# Side-chain substitutions in a minibinder against a DUF721 protein

An arginine stands out at the target site on this DUF721 domain-containing protein from Bacteroidia, placing a positive charge beside a helical stretch of leucines, isoleucines and valine. The starting design was a 77-residue helical minibinder.

Target sequence: MYRDDRNRYNNTKSLQEILSDIVDSPALSRGIKESRAIQAWPIVLGPSVARITTQVKFYKGVLYVNLNSSIIRSELLMHKTKIIESLNREAGGKVVYDLVIR

Starting binder sequence: HSLSLSQLKQIALTALEGVIDIIRSLAEEIEEAEDDPDAPERVQFLYRALDPAIRIARALIEIINKIEEEMEEEENQ

All structures and outcomes below were predicted by modelling, and none was measured experimentally. Every substitution was made in the binder, on the running best of the time.

## E68F

E68F ranked far lower than the starting design. Glu68, on binder helix 2, had hydrogen-bonded to target Thr12, and the mutant could not be placed reliably. The ring may have suited this polar spot poorly, since it cannot form that bond.

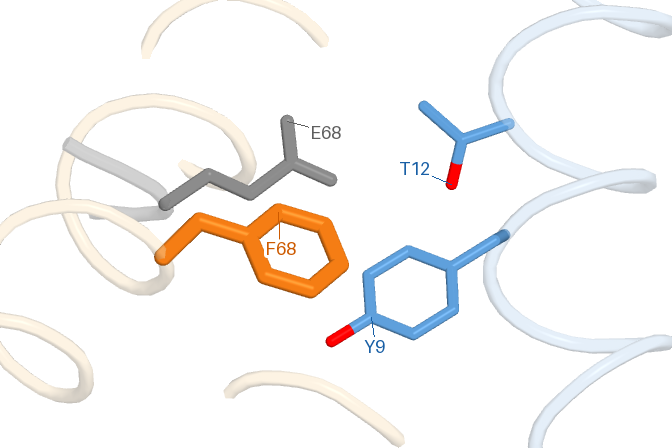
E68F near target Tyr9 and Thr12, with the old side chain gray, the new one orange and target residues blue. Dashes in these pictures mark polar contacts in a single prediction; some don't hold up in repeat predictions, and the text doesn't count them.

## Q44N and I54W

This pair also ranked far lower, with no dependable binding mode. On helix 2, Gln44 had rested against target Ile38 and Ile54 against target Val23. Asparagine shortens the reach and tryptophan adds bulk, so either could have disturbed the fit.

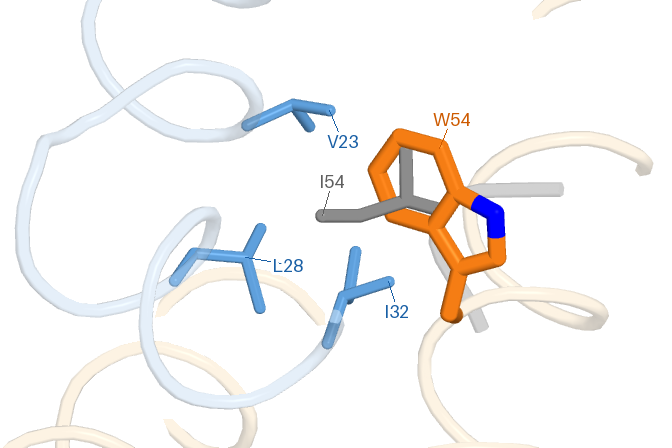
I54W with target Val23, Leu28 and Ile32.

## R24F, Q44M, R58Q and N65F

The mutant ranked about level with the starting design, which was retained. Binder Phe24 packed against target Ile18 and Ile22, and Phe65 against target Thr12 and Gln16, all only grazed before. Met44 kept target Ile38 and added Ser35, while Gln58 remained marginal. The extra packing brought no net gain.

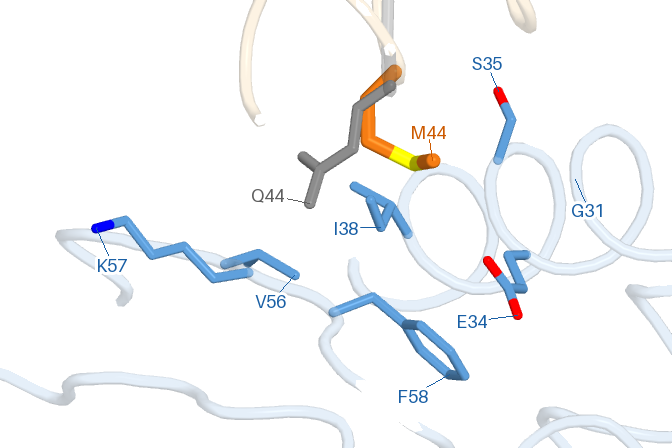
Q44M with target Gly31, Glu34, Ser35, Ile38, Val56, Lys57 and Phe58.

## A57I

A57I fell far lower in rank. Ala57, on helix 2, had sat against target Leu19, and with isoleucine the model found no convincing complex. The helices probably approached too closely here for a branched side chain.

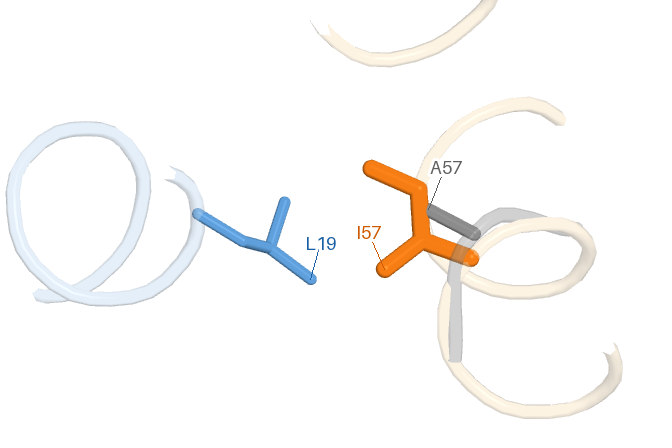
A57I, overlaid on the earlier design's pose, with target Leu19.

## E28K and Q44M

Together these ranked higher and became the running best. Binder position 28, on helix 1, had no stable target contact with either charge. Met44 lay against target Ile38, as glutamine had. A nonpolar side chain may suit that isoleucine better, but the unchanged contacts did not explain the gain, and neither substitution was tested alone.

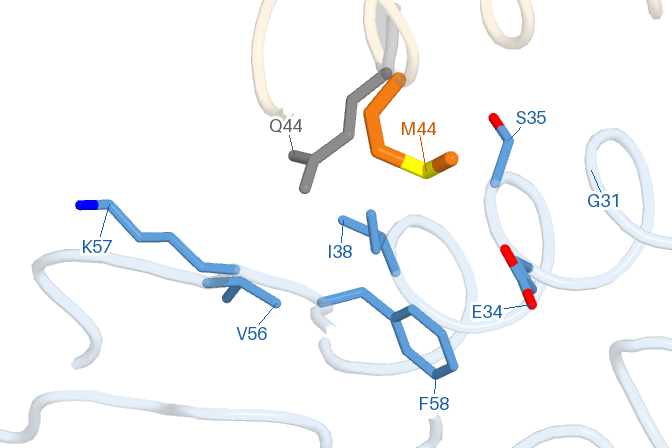
Q44M with target Gly31, Glu34, Ser35, Ile38, Val56, Lys57 and Phe58.

## I20F and D51P

The mutant ranked far lower than the running best and had no reliable placement. Ile20, on helix 1, had contacted target Leu15. Asp51, on helix 2, had packed against target Ile32 and formed a salt bridge with Arg36. Proline removes that charge and tends to break helices, although crowding by Phe20 was also possible.

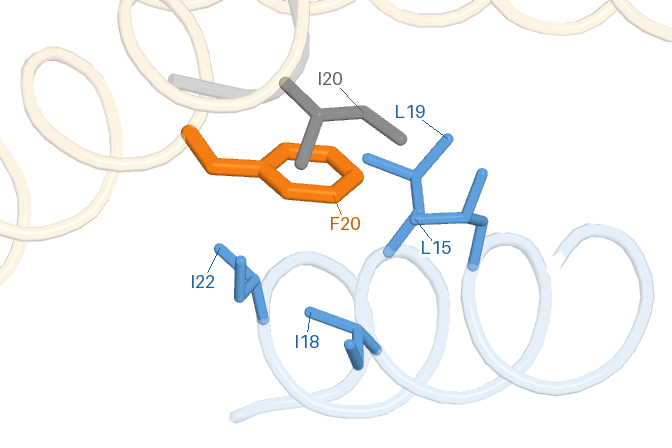
I20F with target Leu15, Ile18, Leu19 and Ile22.

## R48Q and A57L

A far lower rank followed these substitutions, and the binding mode became uncertain. Binder Arg48 had only brushed target Ser35 and Gln39, whereas Ala57 lay directly against target Leu19. Given the A57I result, crowding by leucine was the likelier cause.

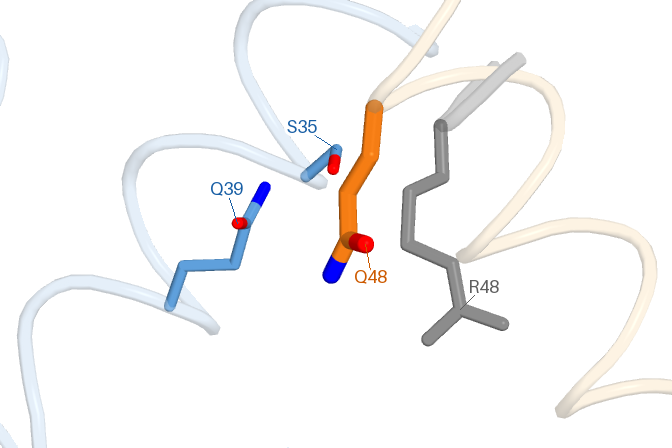
R48Q with target Ser35 and Gln39.

## A27I

A27I ranked higher and was carried forward. Ala27, on helix 1, had scarcely reached target Ile22 and Leu28, and isoleucine packed against both. The larger hydrophobic side chain apparently filled an open space, outweighing the loss of binder Ile30's contact with target Leu28.

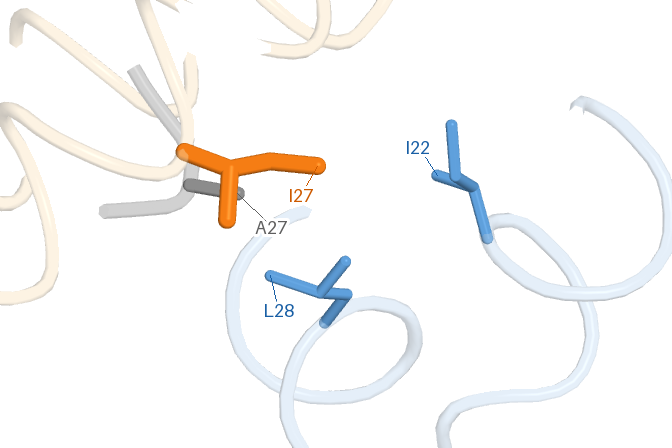
A27I with target Ile22 and Leu28.

## E17R, E41D, R58Q and N65Y

This combination ranked higher, replacing the running best. On helix 1, Arg17 lost the contact glutamate had made with target Leu15. On helix 2, Asp41 preserved the salt bridge to target Lys57 and also packed against it. Gln58 settled against target Leu19, which arginine had only skimmed. Tyr65 covered target Leu15, whereas asparagine had lain loosely near Thr12 and Gln16.

Binder Ile61 and Ile64 also gained target Leu15, and binder Arg24 gained target Ile22, while binder Ile20 and Ile23 lost their packing and Ile61 left target Gln16. Better burial of the target leucines may have helped, but no single substitution could be credited.

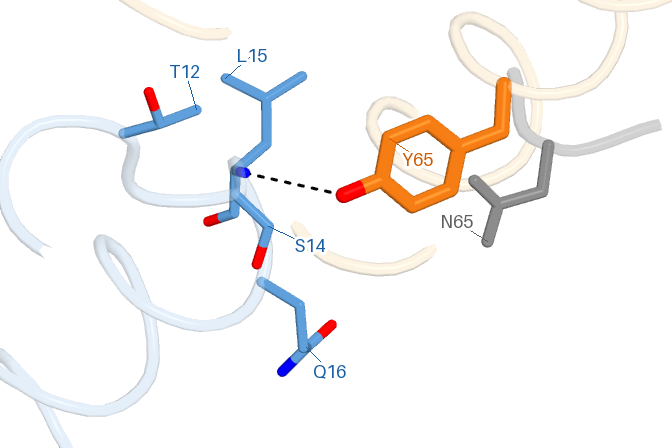
N65Y with target Thr12, Ser14, Leu15 and Gln16.

## D51Y

D51Y ranked far lower. Binder Asp51 had touched target Ile32 and paired with Arg36, but tyrosine held no stable contact. The binder shifted, also losing the salt bridge from its Asp41 to target Lys57 and the packing of its Gln58 on target Leu19. The small acidic side chain probably helped fix the binder's position.

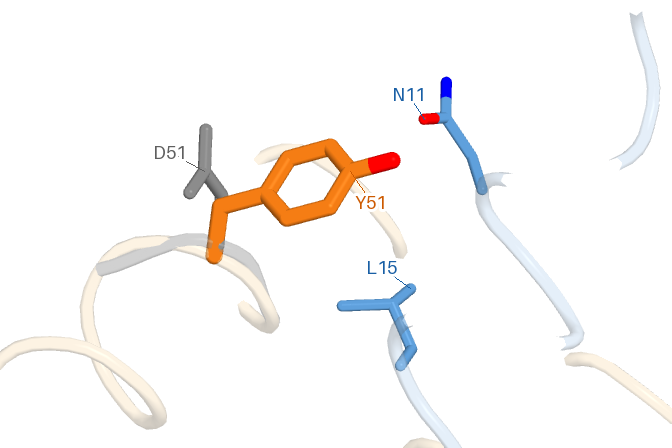
D51Y, with the old binder overlaid on the new pose, and target Asn11 and Leu15.

## I23F

With I23F the design ranked far lower. Ile23, on helix 1, had lightly touched target Leu19, Ile22 and Val23, and phenylalanine packed against Leu19 and Ile22. The binder moved, however: its Arg17, Ile20 and Leu50 gained contacts, while its Arg24, Gln58 and Ile61 lost theirs with target Ile22, Leu19 and Leu15, respectively. The ring seemed to fit only by displacing the surrounding interface.

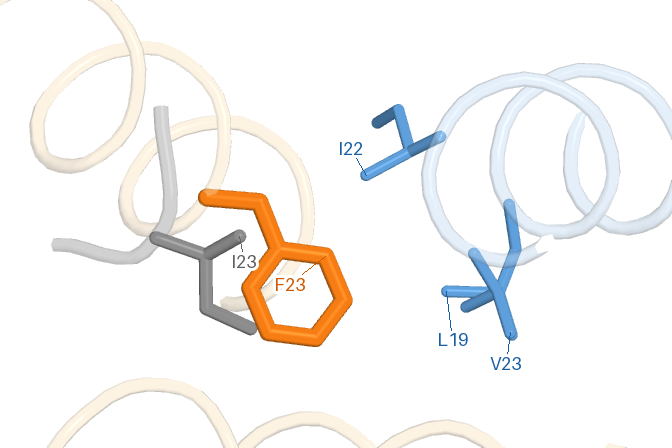
I23F with target Leu19, Ile22 and Val23.

## P40W, M44H, I54M and A57F

These helix 2 substitutions ranked far lower and yielded no credible complex. Pro40 had grazed target Tyr59, and Met44 had spanned target Glu34, Ser35 and Ile38. Ile54 and Ala57 had met target Val23 and Leu19. Crowding at position 57 again fitted the result, though the other changes could have contributed.

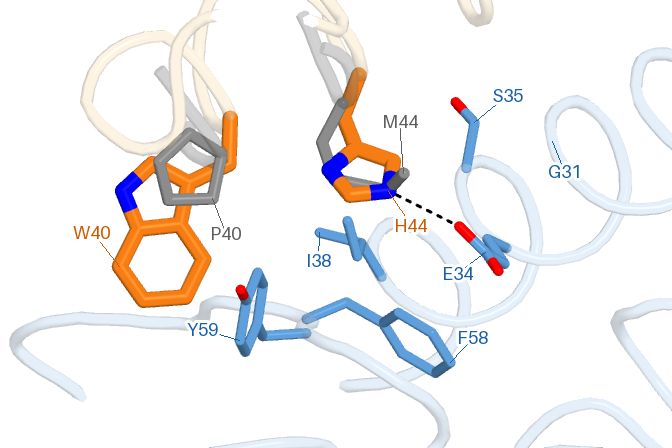
M44H and P40W with target Gly31, Glu34, Ser35, Ile38, Phe58 and Tyr59.

## R48F, D51E, R55S and A57T

The mutant ranked far lower, its placement unresolved. Binder Arg48 had lain against target Gln39, and binder Arg55 near the like charge of target Arg36. Serine removed that potential repulsion and Glu51 retained an acid, yet the combination fared poorly. Glutamate's extra length, the ring at 48 or threonine's branch beside target Leu19 might each have been responsible.

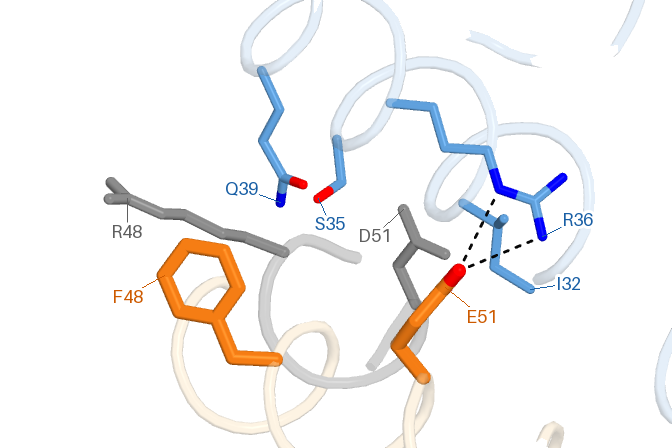
D51E and R48F with target Ile32, Ser35, Arg36 and Gln39.

## Y47I and I54F

This pair ranked far lower as well, and no trustworthy pose emerged. Tyr47, on helix 2, had covered target Leu28, Gly31 and Ile32, where glycine leaves room for a flat ring. Isoleucine may have covered that patch poorly, or binder Phe54 may have crowded target Val23.

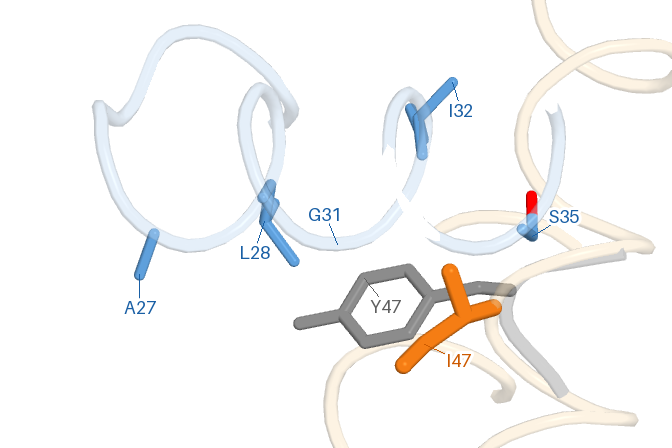
Y47I, overlaid on the earlier design's pose, with target Ala27, Leu28, Gly31, Ile32 and Ser35.

## L13W, I27M, R48T and D51W

The result was a far lower rank, without a well-defined complex. Binder Leu13 had been peripheral to target Leu15, while Ile27 had packed on target Ile22 and Leu28, and Arg48 on target Gln39. Trp51 removed the acid facing target Arg36, a plausible but unisolated cause that echoed D51Y.

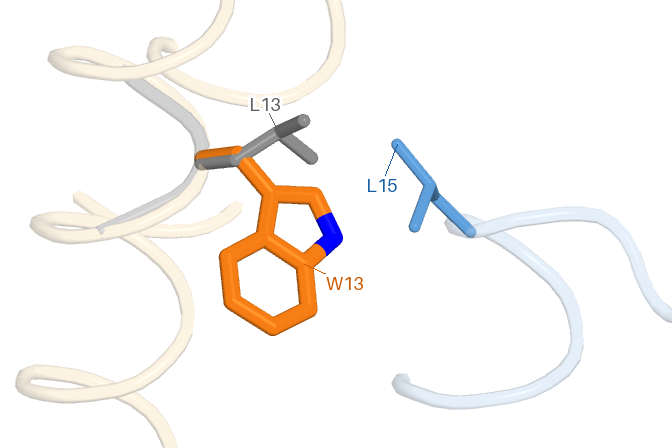
L13W, overlaid on the earlier design's pose, with target Leu15.

## L16F, I20L, R48P and I64F

This mutant ranked far lower. Binder Phe16 and Phe64 contacted target Leu15 as their predecessors had, and Leu20 went from grazing target Ile22 to packing on it and Leu19. Pro48 barely reached target Gln39, unlike arginine. Nearby, binder Asp41 lost its salt bridge, Met44 lost target Glu34 and Leu50 lost target Ile32. Proline may have distorted helix 2, although the added rings could also have mattered.

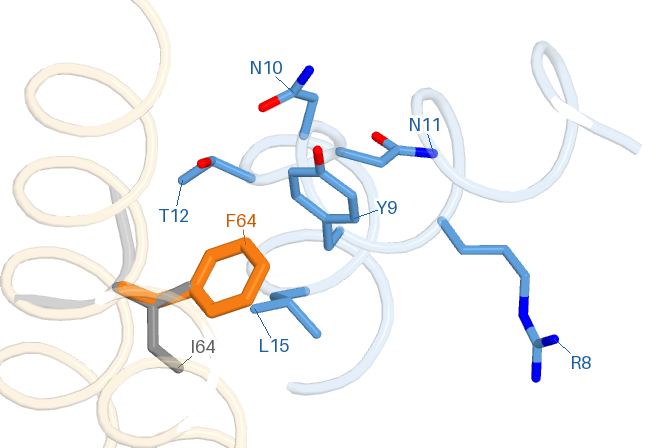
I64F, with the old binder overlaid on the new pose, and target Arg8, Tyr9, Asn10, Asn11, Thr12 and Leu15.

## The resulting design and the target's preferences

The best design carried E17R, A27I, E28K, E41D, Q44M, R58Q and N65Y. It ranked far higher than the start, with a confidently predicted interface.

Final binder sequence: HSLSLSQLKQIALTALRGVIDIIRSLIKEIEEAEDDPDAPDRVMFLYRALDPAIRIAQALIEIIYKIEEEMEEEENQ

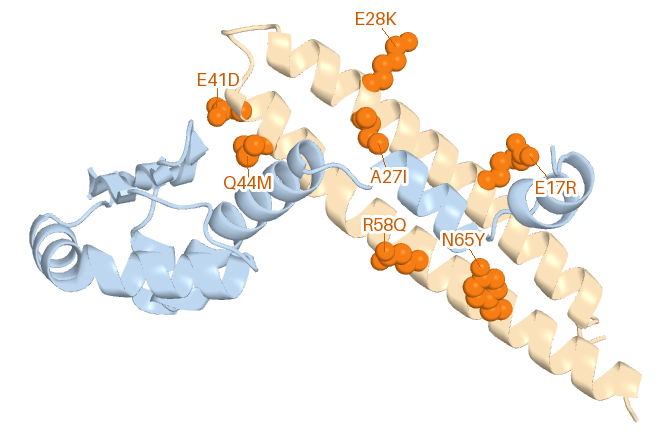
The final complex, with the target pale blue, the binder pale orange and side chains that differ from the start as orange spheres.

The predictions favored closely fitted hydrophobic cover of the target helices. Binder Leu16, Ile61, Ile64 and Tyr65 surrounded target Leu15, Ile54 met target Val23, Tyr47 and Leu50 shared target Ile32, and Met44 lay on target Ile38. Single substitutions gave the clearest guidance: isoleucine at binder position 27 to reach target Ile22 and Leu28, a small alanine at 57 against target Leu19, and aspartate at 51 opposite target Arg36. Binder Asp41 supplied a further salt bridge, to target Lys57.

The models disfavored aromatic rings at binder positions 23, 51 and 68, and every mutant that enlarged Ala57. Replacing Ile54 or placing proline within helix 2 also accompanied lower ranks, though only in combinations. Added bulk was favored where it appeared to fill a gap without displacing the binder.